# A nanobody against a bacterial GNAT family acetyltransferase

Target acetyltransferase: MKPIHIKEFVPQERAEEKIKLLPVFLEIWNAPENLPCLSPALLPFESEMVSMWLANHKDQGGRYFCALNDQGEILGVLVAKVSPLEGFEIYGVGVFPHRKGEGIGRRLVEYAVQVARSLHFKALRALVFADNTVMLCLLLTSGFVPTGMHYHVRADGADAVVLTTYV

Starting nanobody: EVQLVESGGGLVQPGGSLTLSCAASGSTSSIYPMAWYRQAPGKKRELVAGITIGLSTHYMDSVKGRFTISRDNAKNSVYLQMNSLRAEDTAVYYCAAVNPYGPWELYWGQGTLVTVSS

Predicted structure:
Amino acid sequence: MKPIHIKEFVPQERAEEKIKLLPVFLEIWNAPENLPCLSPALLPFESEMVSMWLANHKDQGGRYFCALNDQGEILGVLVAKVSPLEGFEIYGVGVFPHRKGEGIGRRLVEYAVQVARSLHFKALRALVFADNTVMLCLLLTSGFVPTGMHYHVRADGADAVVLTTYV
Amino acid sequence: EVQLVESGGGLVQPGGSLTLSCAASGSTSSIYPMAWYRQAPGKKRELVAGITIGLSTHYMDSVKGRFTISRDNAKNSVYLQMNSLRAEDTAVYYCAAVNPYGPWELYWGQGTLVTVSS
């Protein structure tokens, strides 16, 4: 297994991290294999919108965890929304398609669970499209359980499962 | 919250044209990406075209060169110009606004029927 490590990026406060993260985020999220798993609209993500999120998401609790190789290159990203009022929610986990199957997504989720525990949250939640078998299996085998269902949340009518782990 | 009202659907012959309109209202509607989707009987809803506030556009392959999406931010309206219509374009067309702050919620209109028939 090649060495990887997880680091939190703070693009809202660190311009060099925004510059590094923006093109990688766009490439990962817009990859044909990933887009249906990450976009309820099934629309490509666009640079101006993502740039605004990375710069201005702090008042909404946006957190970005990145998996890096030993050369400092980003391999995958987990996006979470973290606030005392609304809890700890995983909004998306994306990995470059050519790096899938190496456990990077699992490492990102495990790291998010550790962060939630260190911040004394009682639970983490994720909303996962019901046809996203890979992410559903990843979360179930990572200690998450189904706790709810949202019907017809994706533009083509796909449902989503609410998955929760208690920490 | 955003409220959307579509109009402009109807019956048209193959090769004809229609313009669909979508009027948006609500507190932040002018900053949302907006898109048109369609659903033919017995099929899943599919993306037709999308447009950002910055006027960048995206189209499904089968409508490229025939359909044009545009927006008028002053009127909070999005338009779909449909030319060279074909029978397979028959569907209910829905306008949607994408909530970028999400959980990535979509706000939907009621739909407008387009029938392409000789």
């Amino acid at each position: 297994m090649k060495p990887i490590h997880i680091k939190e990026f703070v693009p809202q406060e660190r311009a060099e991290e925004k510059i590094k993260l923006l093109p990688v985020f766009l490439e990962i999220w817009n990859a044909p294999e990933n887009l249906p798993c990450l976009s309820p609209a099934l629309l490509p993500f666009e640079s101006e919108m993502v740039s605004m999120w990375l710069a201005n998401h702090k008042d909404q609790g946006g957190r970005y965890f990145c998996a890096l190789n030993d050369q400092g290159e980003i391999l995958g990203v987990l996006v979470a929304k973290v606030s005392p009022l609304e809890g700890f929610e995983i909004y998306g986990v994306g990995v470059f398609p050519h790096r899938k199957g190496e456990g990077i997504g699992r490492r990102l989720v495990e790291y998010a669970v550790q962060v939630a525990r260190s911040l004394h949250f009682k639970a983490l939640r994720a909303l996962v499209f019901a046809d996203n078998t890979v992410m559903l299996c990843l979360l179930l085998t990572s200690g998450f359980v189904p706790t709810g269902m949202h019907y017809h949340v994706r533009a083509d009518g796909a449902d989503a499962v609410v998955l929760t782990t208690y920490v | 919250e955003v409220q959307l009202v579509e109009s402009g659907g109807g019956l048209v012959q193959p090769g004809g044209s229609l313009t669909l309109s979508c009027a948006a209202s609500g507190s932040t509607s002018s900053i949302y990406p907006m898109a048109w989707y369609r659903q033919a009987p017995g099929k899943k809803r599919e993306l037709v075209a999308g447009i950002t506030i910055g006027l960048s556009t995206h189209y499904m392959d089968s409508v490229k060169g025939r359909f044009t999406i545009s927006r008028d931010n002053a009127k909070n309206s999005v338009y779909l110009q449909m030319n060279s219509l074909r029978a397979e374009d028959t569907a209910v067309y829905y306008c949607a606004a994408v909530n970028p702050y999400g959980p990535w919620e979509l706000y939907w209109g009621q739909g407008t029927l387009v029938t392409v028939s000789s």

Nothing here was measured in an assay: every structure and every effect on binding is a model's prediction.

## The CDR3 loop and the surface around target L43

The first variant makes two edits in the binder's CDR3, P100→I and W104→V. In the starting design, the backbone of P100 hydrogen-bonds to target W53, while W104 rests against target P40, F45 and W53. Predicted affinity falls sharply, and the model finds no reliable placement for the binder. Valine probably cannot cover the nonpolar surface that tryptophan does, and losing proline may loosen the loop, but the two effects cannot be separated.

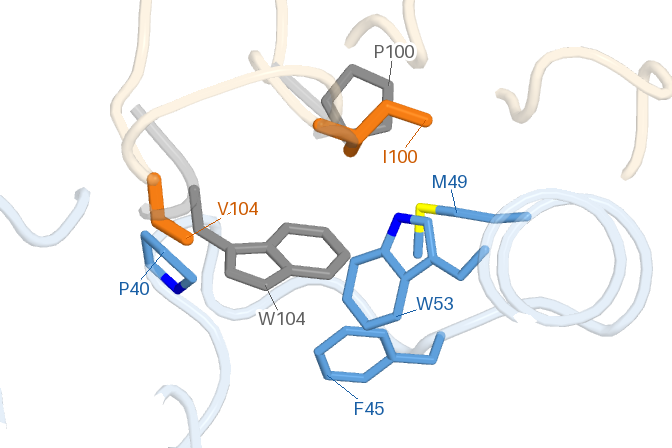
Binder edits W104→V and P100→I, with old side chains in gray, new ones in orange, and target P40, F45, M49 and W53 in blue. Throughout, dashed lines are the polar contacts of just the one model drawn; the text follows the consensus of the predictions, so the two can differ.

Next, again from the starting design, come Y101→P and L106→H. Y101 only grazes target Q60, whereas L106 lies against target P40, A41 and A155. The pair is predicted to be very damaging, leaving the binding arrangement uncertain. Histidine may be too polar for that patch of small hydrophobic residues, or proline may force an awkward bend in the loop.

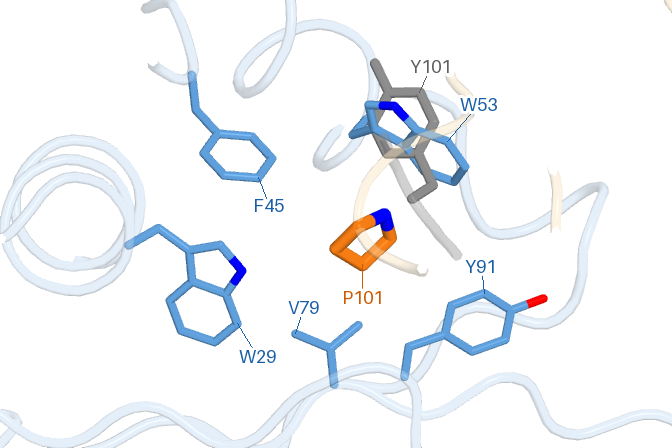
Y101→P, with the old binder laid onto the new pose, near target W29, F45, W53, V79 and Y91.

A35→F in CDR1 and G50→W in CDR2 replace small residues that just reach target L43, while Y101→S replaces the ring beside target Q60. This variant is expected to be a much weaker binder, and its position on the target is unresolved. Two bulky rings plausibly overfill the space around target L43, although the serine could also contribute.

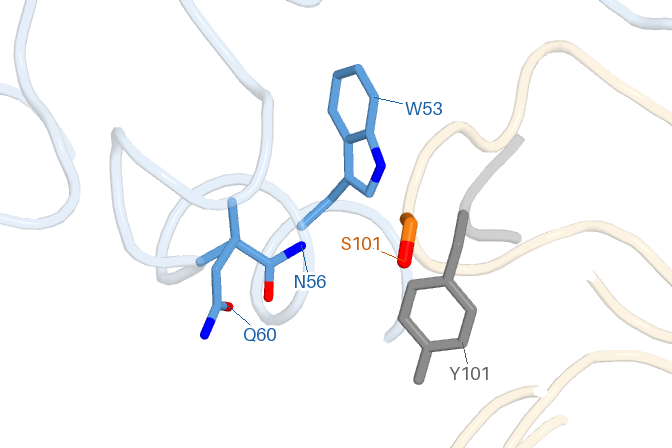
Y101→S beside target W53, N56 and Q60.

W104→F and L106→F put phenylalanine in place of two side chains that both lean on target P40. Predicted binding is greatly reduced, with no dependable model of the complex. Both replacements are hydrophobic, which suggests that size and shape matter at one or both positions.

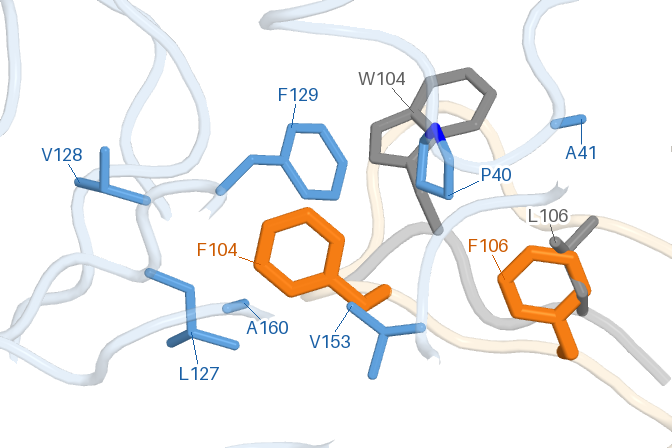
W104→F and L106→F among target P40, A41, L127, F129 and V153.

The next variant combines G50→A and Y101→L, at positions that skim target L43 and Q60 respectively. The predicted effect is negative, so the starting sequence remains the working design. A50 now sits against target L43 and L101 brushes target W53 and Q60, but binder H58 loses its contact with target P44. Even an added methyl group may nudge its neighbors, so a new contact need not be a net gain.

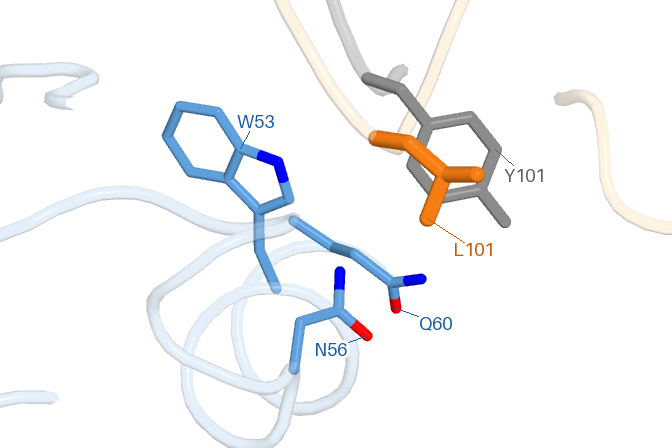
Y101→L alongside target W53, N56 and Q60.

## CDR2 at target E46 and E48, CDR3 at target Y91

G54→R and P103→Y enlarge two residues with only faint contacts: G54 with target E48, and P103 with target P40 and Y91. Predicted affinity rises, and this variant becomes the working design. R54 lies along target E48 and forms a salt bridge with it, while Y103 settles against target Y91. Both charge pairing and aromatic contact are plausible gains, and neither edit can take the credit alone.

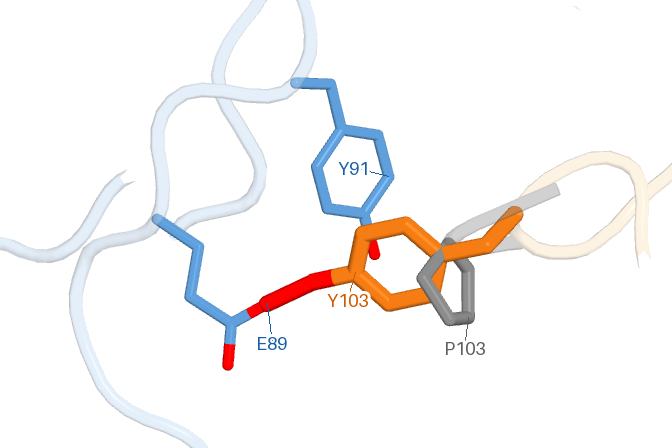
P103→Y next to target E89 and Y91.

On this new background come Y101→H and L106→Y. Y101 now rests on target M52, and L106 still covers target P40, A41 and A155. The predicted effect is strongly negative, and the edits are dropped. The model cannot place the binder with confidence. Tyrosine may be too large for the leucine's site, though histidine could also be a poorer partner for the target's methionine.

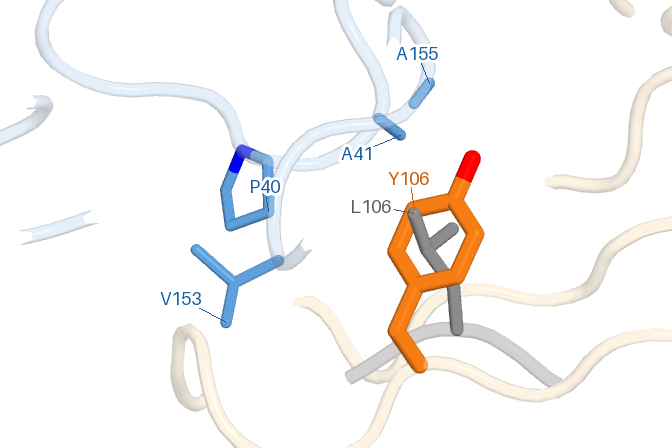
L106→Y with target P40, A41, V153 and A155.

R54→G and Y103→P restore the starting residues opposite target E48 and Y91, and P100→A replaces a proline that here contacts target M49. Predicted binding is much reduced, so the working design stands. The binder shifts, G54 makes no lasting contact, and P103 scarcely reaches target Y91. A100 makes a backbone hydrogen bond to target W53, but binder R45 loses its bond to the backbone of target A155. Giving up the salt bridge and ring contact probably explains part of the fall; the alanine's share is unknown.

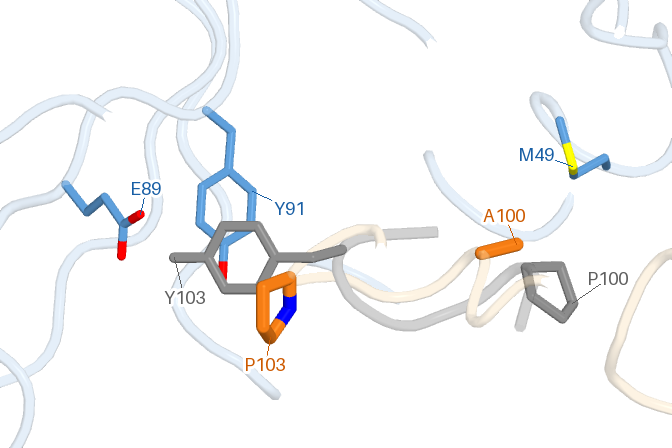
Y103→P and P100→A near target M49, E89 and Y91.

S30→I, T52→S and Y103→D follow. S30, in CDR1, has no stable target contact, T52 lies against target E46, and Y103 against target Y91. Predicted binding is essentially unchanged, and the variant is not adopted. I30 still has no steady partner, S52 hydrogen-bonds to target E46, and D103 keeps contact with target Y91. Each edit may be neutral, or the new bond may offset the loss of the ring.

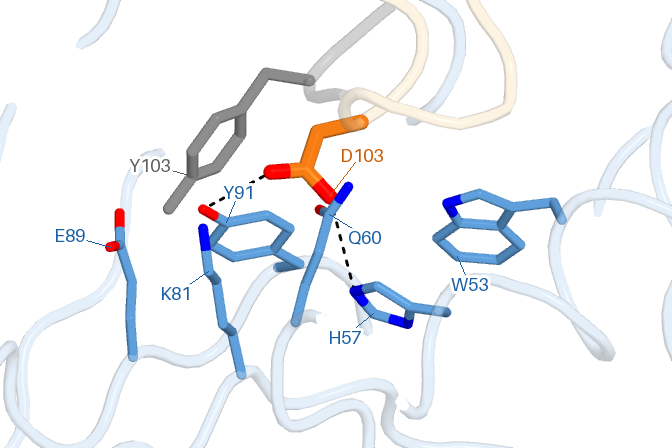
Y103→D among target W53, H57, K81, E89 and Y91.

Another variant repeats S30→I and T52→S, the latter beside target E46, and adds G102→D at a glycine with no regular target contact. Predicted affinity rises substantially, and all three edits enter the working design. S52 both touches and hydrogen-bonds to target E46, D102 hydrogen-bonds to target Y91, and I30 remains uninvolved.

The binder also resettles. Y103 gains target F45 and W53, and A35 meets target L43, while binder H58, V98 and W104 release target L43, A41 and F45 respectively. Comparison with the previous variant suggests that the benefit comes from adding D102 while keeping Y103, though no edit is tested alone.

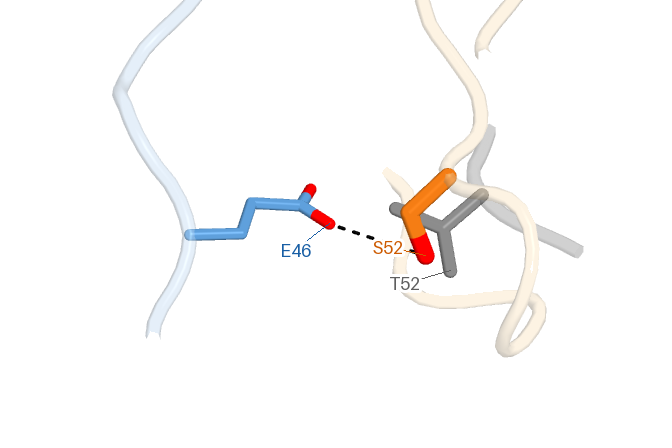
T52→S beside target E46.

## CDR3 between target P40, W53 and F129

G50→K and W104→L come next. G50 still barely reaches target L43, while W104 now nestles among target P40, Y91, L127 and F129. The variant is expected to be a far weaker binder and is set aside. No trustworthy arrangement emerges. Leucine may underfill the tryptophan's site, and lysine would bring bulk and charge next to a target leucine.

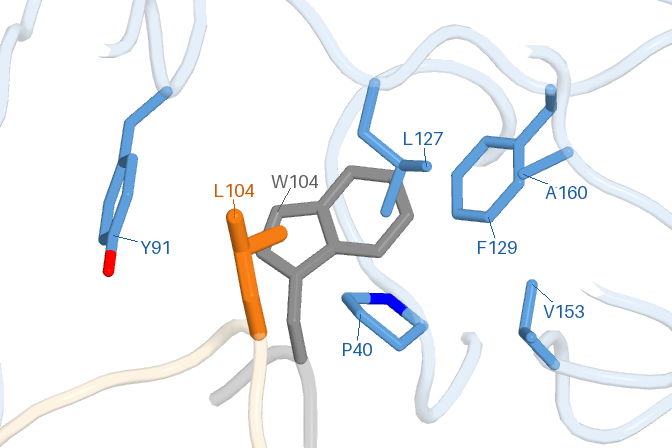
W104→L amid target P40, Y91, L127 and F129.

Y103→P removes a side chain spanning target P40, F45, W53 and Y91, and L106→F enlarges one touching target P40 and A41. Predicted affinity falls, and neither edit is kept. P103 retains only target W53, and F106 only target P40. The hydrogen bonds from binder R45 to target A155 and from D102 to target Y91 also disappear, suggesting that the disturbance spreads beyond the edited positions.

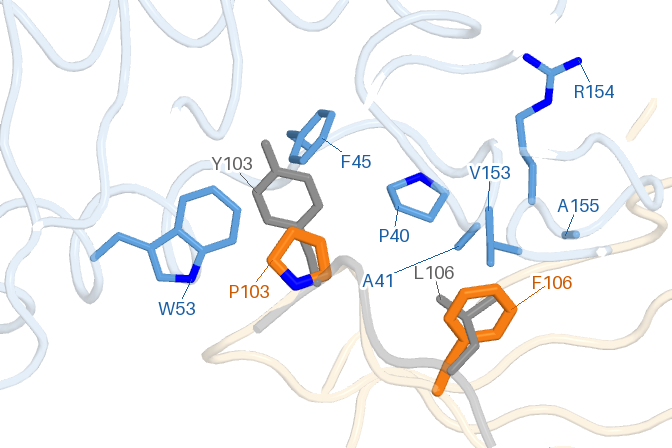
Y103→P and L106→F with target P40, A41, F45, W53 and A155.

The same Y103→P edit is then paired with P100→R, where the proline's backbone bonds to target W53. This combination is predicted to be tolerated, with no clear change, and the working design stays. R100 preserves the backbone bond and adds contact with target M52, while P103 touches target F45 and W53. Arginine may compensate for the missing tyrosine, or L106→F may have been the main cost in the preceding variant.

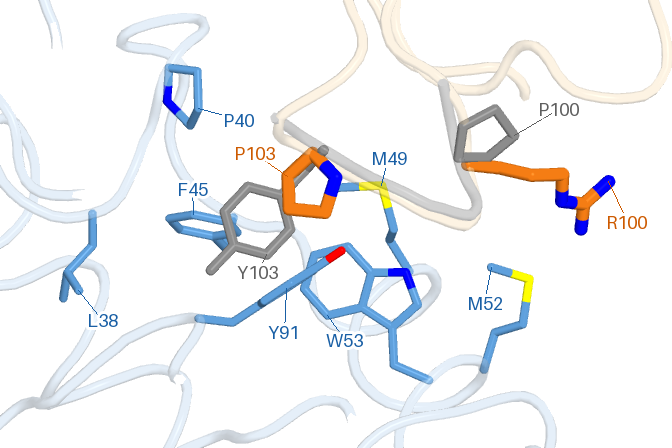
Y103→P and P100→R near target P40, F45, M52, W53 and Y91.

W104→D and L106→I alter the tryptophan among target P40, Y91, L127 and F129 and the leucine on target P40 and A41. The edits are predicted to be severely damaging and are discarded. I106 keeps the leucine's partners, but D104 only brushes target P40 and Y91, and D102 loses its hydrogen bond. The aspartate is the likelier cause, since a short, charged side chain is a poor match for a hydrophobic site.

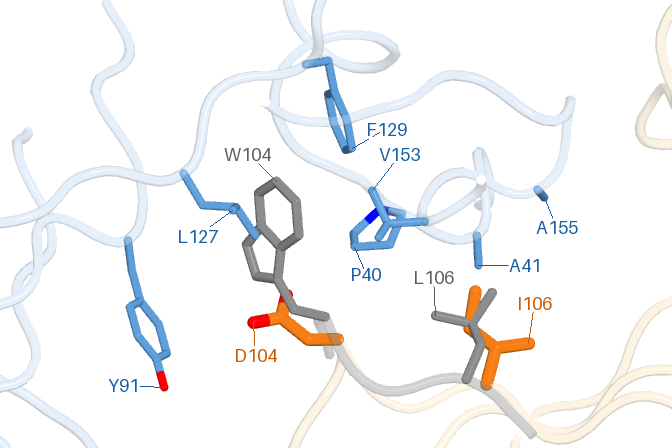
W104→D and L106→I among target P40, A41, Y91, L127 and F129.

R54→N, P100→R and D102→R change the residues that form the salt bridge to target E48, the backbone bond to target W53 and the hydrogen bond to target Y91. Predicted binding is reduced, and the working design is retained. N54 hardly reaches target E48, R100 merely skims target M49, M52 and W53, and R102 has no steady partner. Binder Y32 gains contact with target M49, apparently too little to replace the lost polar interactions.

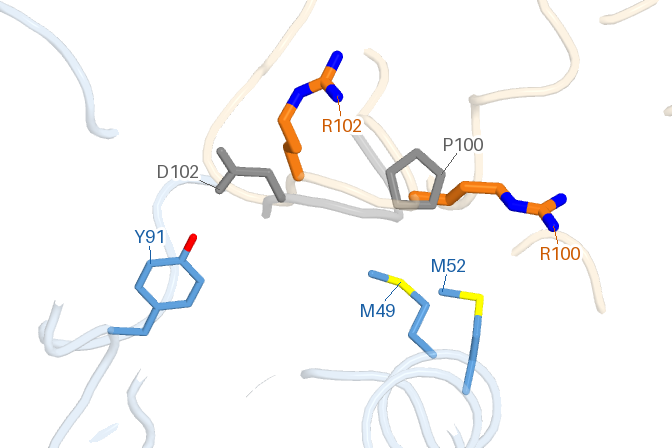
P100→R and D102→R beside target M49, M52 and Y91.

## The interface as a whole

The best design carries S30→I, T52→S, G54→R, G102→D and P103→Y. Its interface is modelled with confidence, and it is expected to be a much stronger binder than the start.

Final nanobody: EVQLVESGGGLVQPGGSLTLSCAASGSTSIIYPMAWYRQAPGKKRELVAGISIRLSTHYMDSVKGRFTISRDNAKNSVYLQMNSLRAEDTAVYYCAAVNPYDYWELYWGQGTLVTVSS

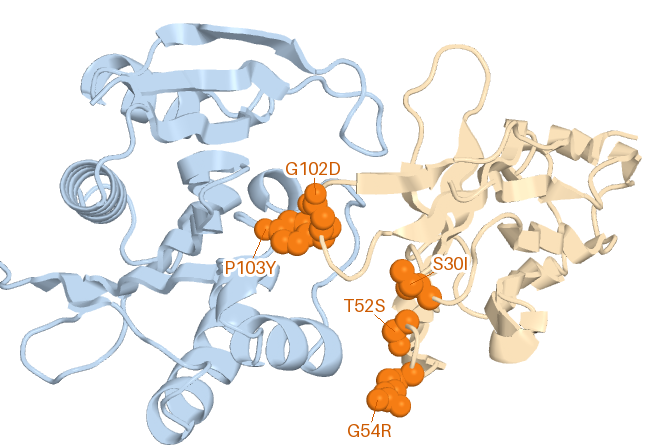
The final complex, with the target in pale blue, the binder in pale orange and side chains that differ from the start as orange spheres.

The predictions favor a hydrophobic CDR3 core: a large aromatic W104 against target P40, Y91, L127 and F129, and an aliphatic L106 on target P40 and A41. Y103 extends this surface across target F45 and W53, although proline is tolerated there alongside R100. Around the core, they favor matched polar groups: a small hydroxyl side chain at binder position 52 for target E46, a positive charge at 54 for target E48, and a hydrogen-bond acceptor at 102 for target Y91. The backbone at binder position 100 bonds to target W53, and the unedited framework residues Y37 and R45 bond to the backbone of target A41 and A155.

The predictions disfavor variants that shrink W104, put a ring at 106, or enlarge binder positions 35 and 50 beside target L43. Every variant replacing Y101 also lowers predicted affinity. Because edits always come in combination, each of these preferences remains an inference.